The binder covers a surface of the circadian clock protein KaiB from Acuticoccus made up of an exposed β-strand, the loops around it and parts of nearby helices. It is a 79-residue minibinder that meets this surface with a short strand and two helices.

Target sequence, possibly one domain of the protein: MIFRLSLYISGESARSYAAIRHIQAIARSHLTDRHELEFIDVLKDPERAERAKIMATPTLVREFPGPRKKIMGEFGDHNAVIQALEIEIYN

Starting binder sequence: SLVVIEEGELVTLEDLLAARRLFLGEVRDALAEARQGLDPGEARELLKRLKATTRTFKFAQIYFPESEEERRRRGGRRR

Structure prediction before any mutation:
């Protein structure tokens, strides 16, 4: 099963890079070879963020599997993110 | 901590407050950067980031749950 993930960030800030690092690490450790990860910078593409109903950055969106989930916060607690993504359920 | 919103769920007051905390955190971080001194290019980039953050938070402010009366009046719309 391929997880499709979109990470919405705001510019090339320390907060954006931290979010990227954490999500990439989680994908590497728990979704090896079964994920697609896209980064969307709301500064560069604000209309896409509006269509996705992003309320804050960083926000991680699980596009697939459904139903679609938006996960807001800081992603340093990897276990919390793994549980929110429900990775074990779709293993 | 994390706030999770699933497709089809109504945005709650708690979700909006979580978005507000992230917005205020981004403002706080921007102020800390400014206190360190910024050249004109850095200042422009900071302002672009704050504008994008503000636009995102304003969008959250207009998203409200459907009223209970609307649901009842429409024969319990399935949402």
């Amino acid at each position: 099963m391929i997880f499709r993930l979109s990470l919405y960030i705001s510019g090339e800030s320390a907060r954006s890079y931290a979010a990227i690092r954490h999500i990439q690490a989680i994908a590497r450790s728990h979704l090896t070879d079964r994920h697609e990860l896209e980064f969307i910078d709301v500064l560069k593409d604000p209309e896409r963020a509006e269509r996705a109903k992003i309320m804050a950055t960083p926000t991680l969106v699980r596009e697939f599997p459904g139903p679609r989930k938006k996960i807001m916060g800081e992603f340093g607690d990897h276990n919390a993110v793994i549980q929110a993504l429900e990775i074990e359920i779709y293993n | 901590s994390l706030v999770v919103i699933e497709e089809g769920e109504l945005v709650t007051l708690e979700d909006l407050l979580a978005a507000r905390r992230l917005f205020l955190g981004e403002v706080r971080d921007a102020l800390a950067e400014a206190r360190q001194g910024l050249d004109p290019g850095e200042a422009r980039e900071l302002l672009k980031r704050l504008k994008a953050t503000t636009r995102t938070f304003k969008f959250a402010q207009i998203y409200f749950p459907e009223s209970e009366e609307e649901r009842r009046r429409r024969g319990g719309r399935r949402r």

All structures and effects on binding described here come from computation, not experiment. Each design is built on and compared with the parent, the best sequence so far, and its changes are carried forward only if it becomes the new parent.

The first design combines E6→D and L22→S. Binder E6, on the strand, rests against target P67, while L22, in the first helix, covers target A56, M72 and G73. Judged against the parent, the predicted hold on the target is far looser. No reliable bound arrangement emerges. Serine probably leaves a nonpolar patch uncovered, although the two changes cannot be separated.

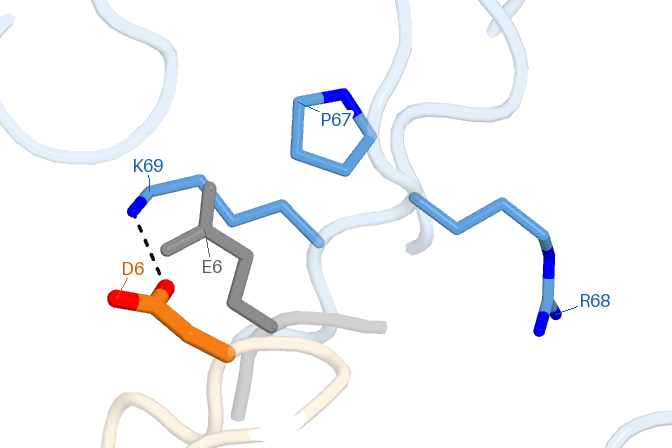
Binder E6→D, with the old side chain in gray, the new one in orange and target P67, R68 and K69 in blue. Dashes in these pictures mark polar contacts in a single prediction; the text follows the consensus of the predictions, so the two can differ.

S67, in the binder's second helix, has no lasting contact with the target. If the binder takes on S67→A, its engagement is predicted to be impaired. Its placement becomes uncertain, and the contacts do not explain why.

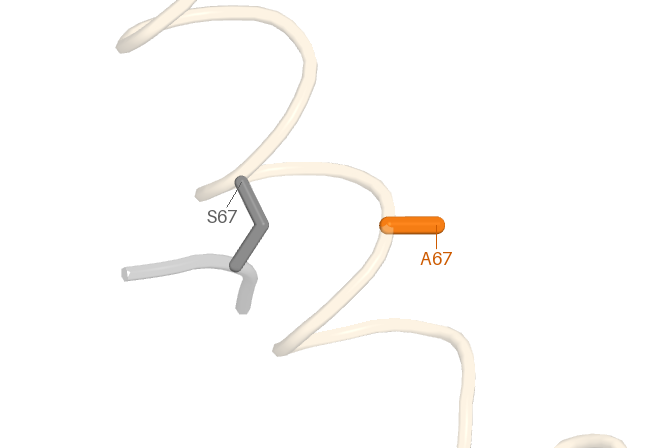
Binder S67→A, overlaid on the parent's pose, with no target residue close enough to draw.

Binder E26, in the first helix, lies against target R15 and hydrogen-bonds to T57, while binder E45, in the second, grazes target L43. Introducing E26→H and E45→M gives an improvement in predicted binding, and this design becomes the parent. H26 keeps both contacts and adds a hydrogen bond to the T57 backbone, whereas M45 still only grazes L43. Elsewhere, binder E6 leaves target P67 and sits near the like-charged target E86. Histidine can donate as well as accept hydrogen bonds, which may suit the T57 loop, but neither change is tested alone.

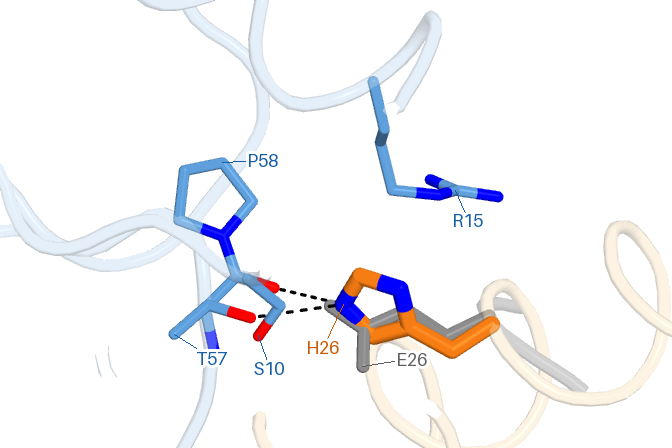
Binder E26→H among target S10, R15, T57 and P58.

The next design pairs L2→M with T56→K. Binder L2, just before the strand, nestles among target I71, G73, F75, A80 and V81, and binder T56, in the second helix, meets target I54, M55 and A56. Taken together, the changes appear in the model to strongly disfavor binding. The complex is no longer well defined. A long, charged lysine may fit poorly against the nonpolar loop, and methionine may fill the leucine's pocket less well.

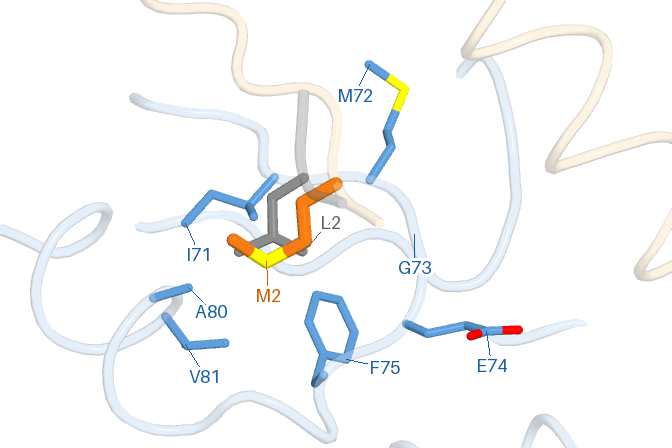
Binder L2→M beside target I71, G73, F75, A80 and V81.

In the parent, binder L22 sits against target A56 and G73, and binder Y63, in the second helix, hydrogen-bonds to the backbone of target E50. Carrying L22→Y and Y63→E, the binder is expected to attach much less firmly. No dependable contacts can be assigned. An aromatic ring may be too bulky at position 22, and glutamate at 63 may repel target E50; either could account for the loss.

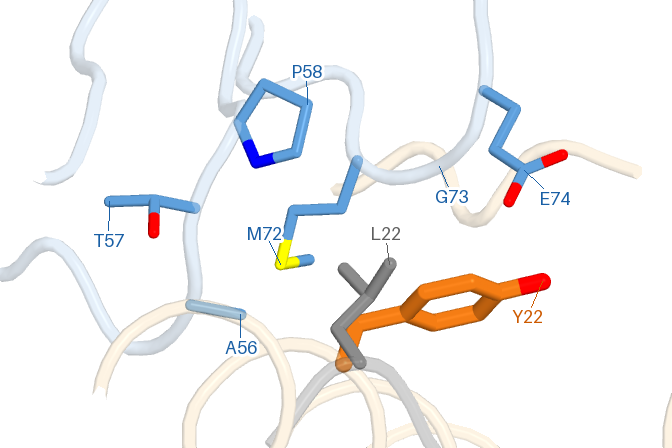
Binder L22→Y near target A56, T57, M72 and G73.

Binder E7, in the loop after the strand, lies along target R68, forming both a backbone hydrogen bond and a salt bridge with it. The prediction is that E7→D greatly weakens binding. The binder's position is left unresolved. Aspartate keeps the charge but is one methylene shorter, which suggests that reach or local backbone preference matters here.

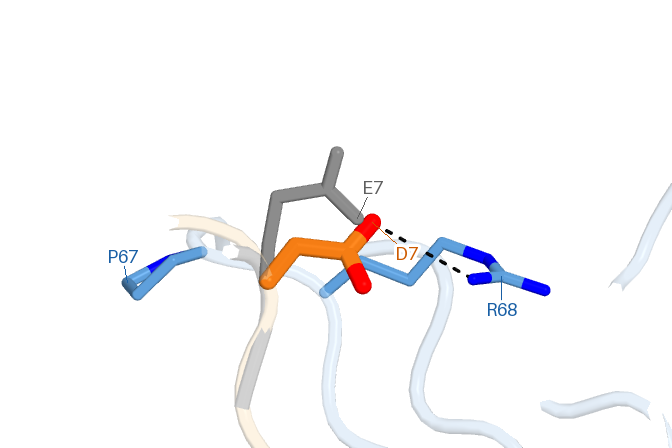
Binder E7→D next to target P67 and R68.

L2→Q replaces the binder leucine held by target I71, G73, F75, A80 and V81. Relative to the parent, the modelled hold is far looser, and no convincing complex forms. Glutamine is similar in size, so the likely cost is a polar amide in a largely hydrophobic pocket.

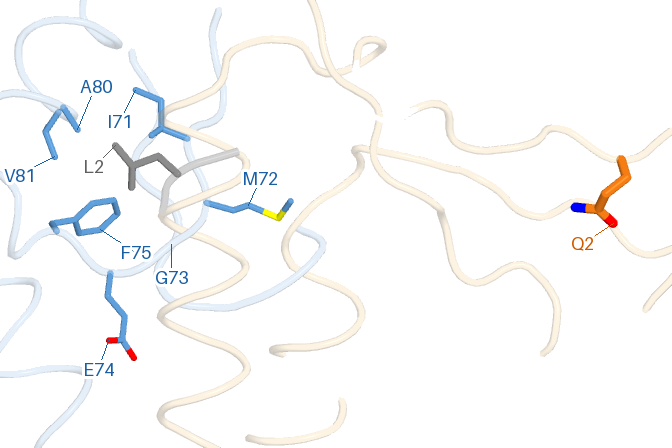
Binder L2→Q, overlaid on the parent's pose, among target I71, G73, F75, A80 and V81.

Binder D15, in the first helix, makes only glancing contact with target M55 and M72. With D15→L, engagement is predicted to be severely impaired. The binder cannot be placed with confidence. Although leucine is chemically suited to two methionines, there may be too little room for it.

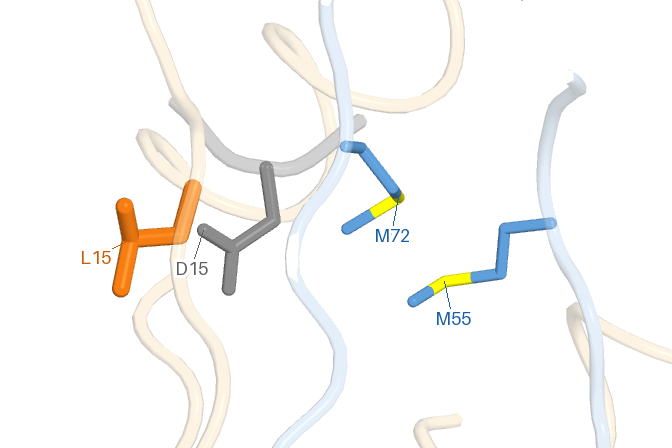
Binder D15→L facing target M55 and M72.

Binder I5, on the strand, pairs its backbone with that of target K70 and also leans on that residue, while binder T56 covers target I54, M55 and A56. Introducing I5→E and T56→L produces a steep decline in computed binding. E5 retains both K70 interactions, L56 reaches I54 and A56 but loses M55, and binder F59 gains contact with target K53. Both changes remove β-branched residues, possibly weakening the strand and spoiling the fit over M55, but their separate effects are unknown.

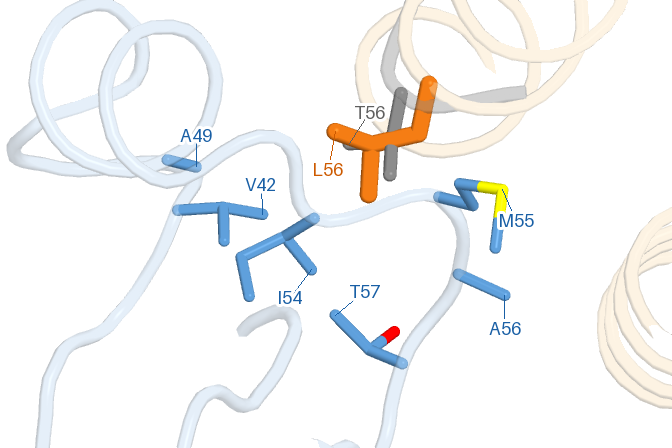
Binder T56→L near target V42, I54, M55 and A56.

Binder R49, in the second helix, rests on target S13. Taken on its own, R49→A appears to strongly disfavor predicted binding. The model settles on no clear arrangement. Alanine presumably cannot reach this polar loop, though the modest contact hardly explains so large a loss.

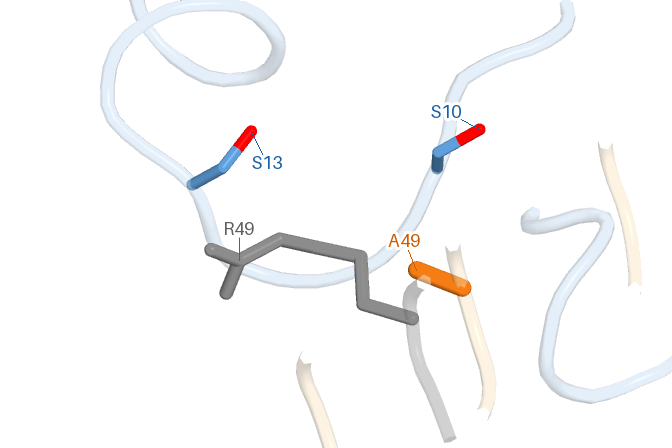
Binder R49→A, overlaid on the parent's pose, with target S10 and S13.

L16→I and F59→H alter one residue in each of the two binder helices. L16 brushes target M55, and F59 lies against target E50. Carrying both, the binder is predicted to attach far less firmly, and its interface becomes indistinct. Isoleucine is less favorable in a helix than leucine, and histidine offers less nonpolar surface than phenylalanine, so either may contribute.

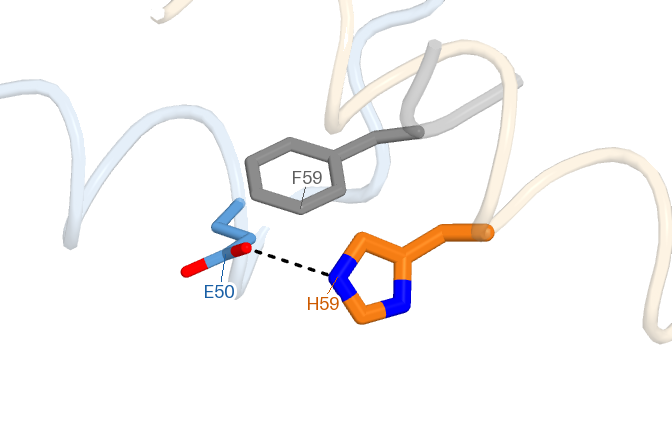
Binder F59→H beside target E50.

Binder A18, in the first helix, lies just within reach of target M72. The expectation from the model is that A18→E sharply weakens binding. No trustworthy placement results. A plausible cause is a larger, charged side chain pressed against a nonpolar methionine.

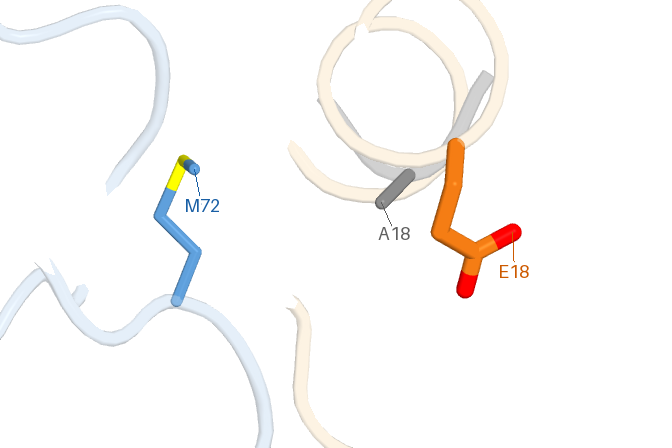
Binder A18→E beside target M72.

L22→I puts an isomer in place of the binder leucine that covers target A56 and G73. Compared with the parent, the computed hold is much looser, and the bound geometry is uncertain. Hydrophobicity is preserved, so shape is the likelier issue, a reading consistent with the paired designs that place serine or tyrosine here.

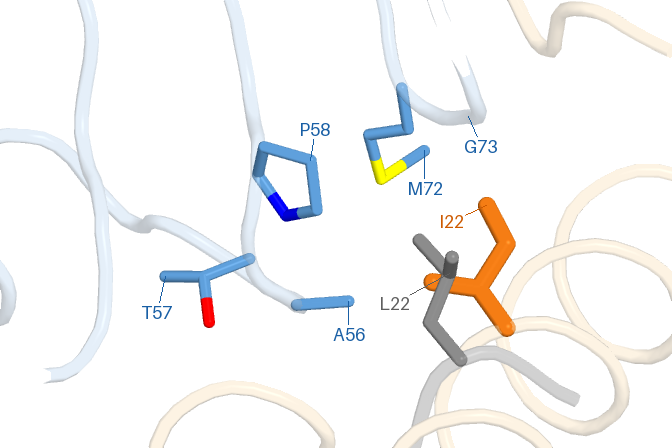
Binder L22→I near target A56, T57, M72 and G73.

I5→Q alters the binder strand residue that rests on target K70 and shares a backbone hydrogen bond with it. If the binder takes on this change, its engagement is expected to be greatly impaired. No well-defined complex is obtained. Glutamine could make the same backbone bond, so this result, like the paired design with glutamate here, suggests that the strand benefits from a nonpolar, β-branched side chain.

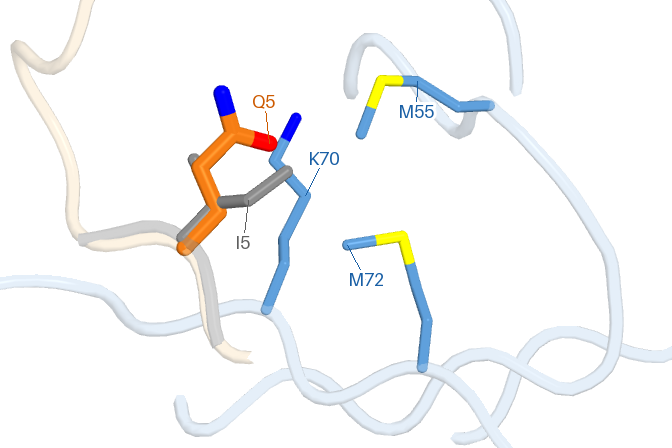
Binder I5→Q near target M55, K70 and M72.

D15→A returns to the binder aspartate at the fringe of target M55 and M72. Introducing it improves predicted binding, and the design becomes the parent. A15 still touches both methionines only lightly, while binder Y63 gains contact with M55 and binder E7 loses its salt bridge to target R68. Given the leucine result, the benefit probably comes from removing a charge beside nonpolar residues without adding bulk.

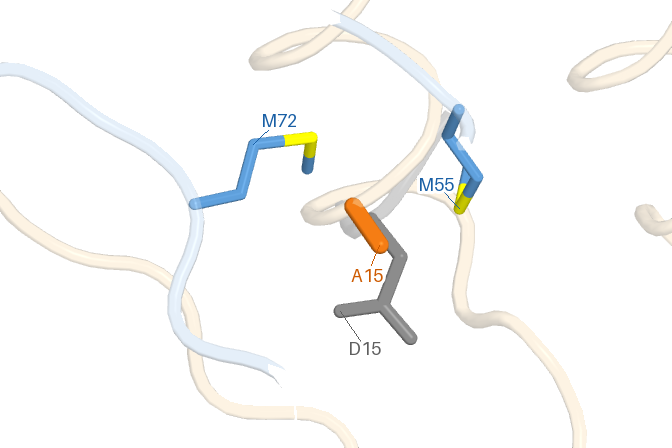
Binder D15→A facing target M55 and M72.

A15→R changes the same binder position, where alanine now skims target M55 and M72. On its own, this change appears to strongly disfavor modelled binding, and the binder has no settled place on the target. Arginine brings both bulk and charge, in keeping with a site that seems to prefer a small, neutral residue.

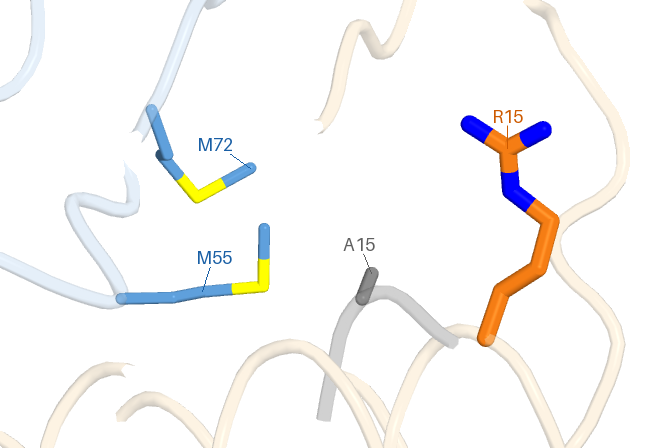
Binder A15→R facing target M55 and M72.

Binder A19, in the first helix, sits against target M55 and M72, while binder F57, in the second, grazes M55. Carrying A19→T and F57→N, the binder is predicted to attach much less firmly. Its contacts cannot be read reliably. Threonine may crowd the methionines, and losing the phenylalanine ring may loosen the binder's own packing, but this design does not distinguish the two.

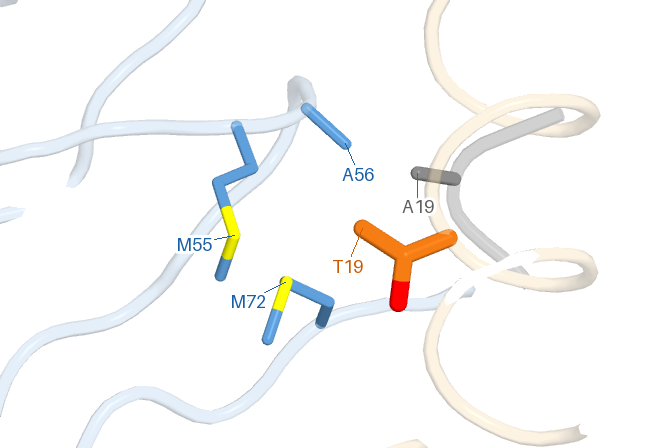
Binder A19→T near target M55, A56 and M72.

Binder P65, in the second helix, makes no persistent contact with the target. The prediction is that P65→R greatly strengthens binding, and the design becomes the parent. R65 makes no persistent contact either, while binder A19 loses touch with target M72 and binder Y63 with target M55. The contacts do not account for the gain. Proline lacks the backbone amide hydrogen that a helix uses, so replacing it may steady the helix that presents binder T56, F59 and Y63.

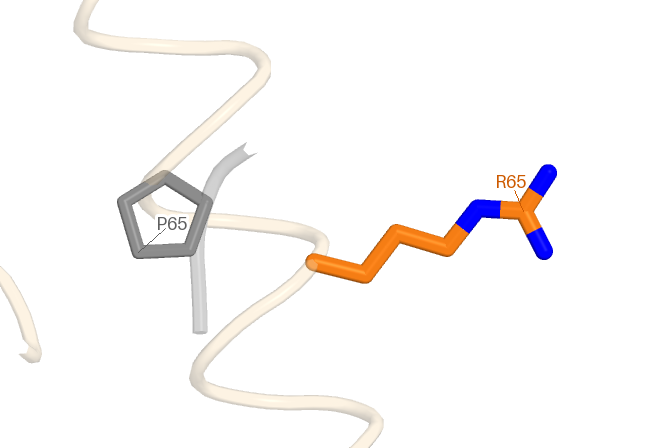
Binder P65→R, with no target residue close enough to draw.

This last design is the best overall. It carries D15→A, E26→H, E45→M and P65→R, has a confidently modelled interface and is predicted to bind far better than the starting binder.

Final binder sequence: SLVVIEEGELVTLEALLAARRLFLGHVRDALAEARQGLDPGEARMLLKRLKATTRTFKFAQIYFRESEEERRRRGGRRR

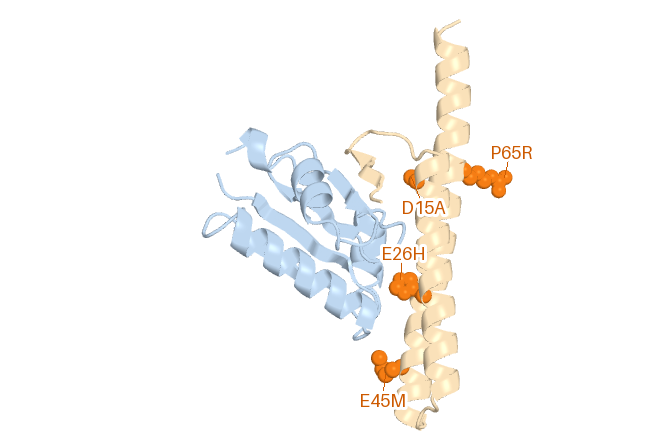
The final complex, with the target in pale blue, the binder in pale orange and the side chains that differ from the start as orange spheres.

The predictions favor a binder whose V3, I5 and E7 pair through their backbones with target M72, K70 and R68, with a nonpolar, β-branched residue at 5 and glutamate rather than aspartate at 7. They favor leucine at binder position 2, in the pocket around target I71 and F75, and again at 22, over target A56 and G73. Binder positions 15, 18 and 19, near target M55 and M72, do best as alanine among the residues tried.

Around this nonpolar center, the favored design has binder H26 hydrogen-bonded to target T57, binder D29 and R55 in salt bridges with target R15 and E50, and the long binder R49 reaching target S10 and S13. A compact binder T56 covers target I54 to A56, and the aromatic binder F59 and Y63 lie by target E50 and K53. Of these binder residues, only R49 is tested alone. Away from the interface, the predictions prefer arginine to proline at binder position 65 and serine to alanine at 67. They argue against polar residues at 2 and 5, bulk or charge next to the target's two methionines, and even conservative changes of length or shape at 7 and 22.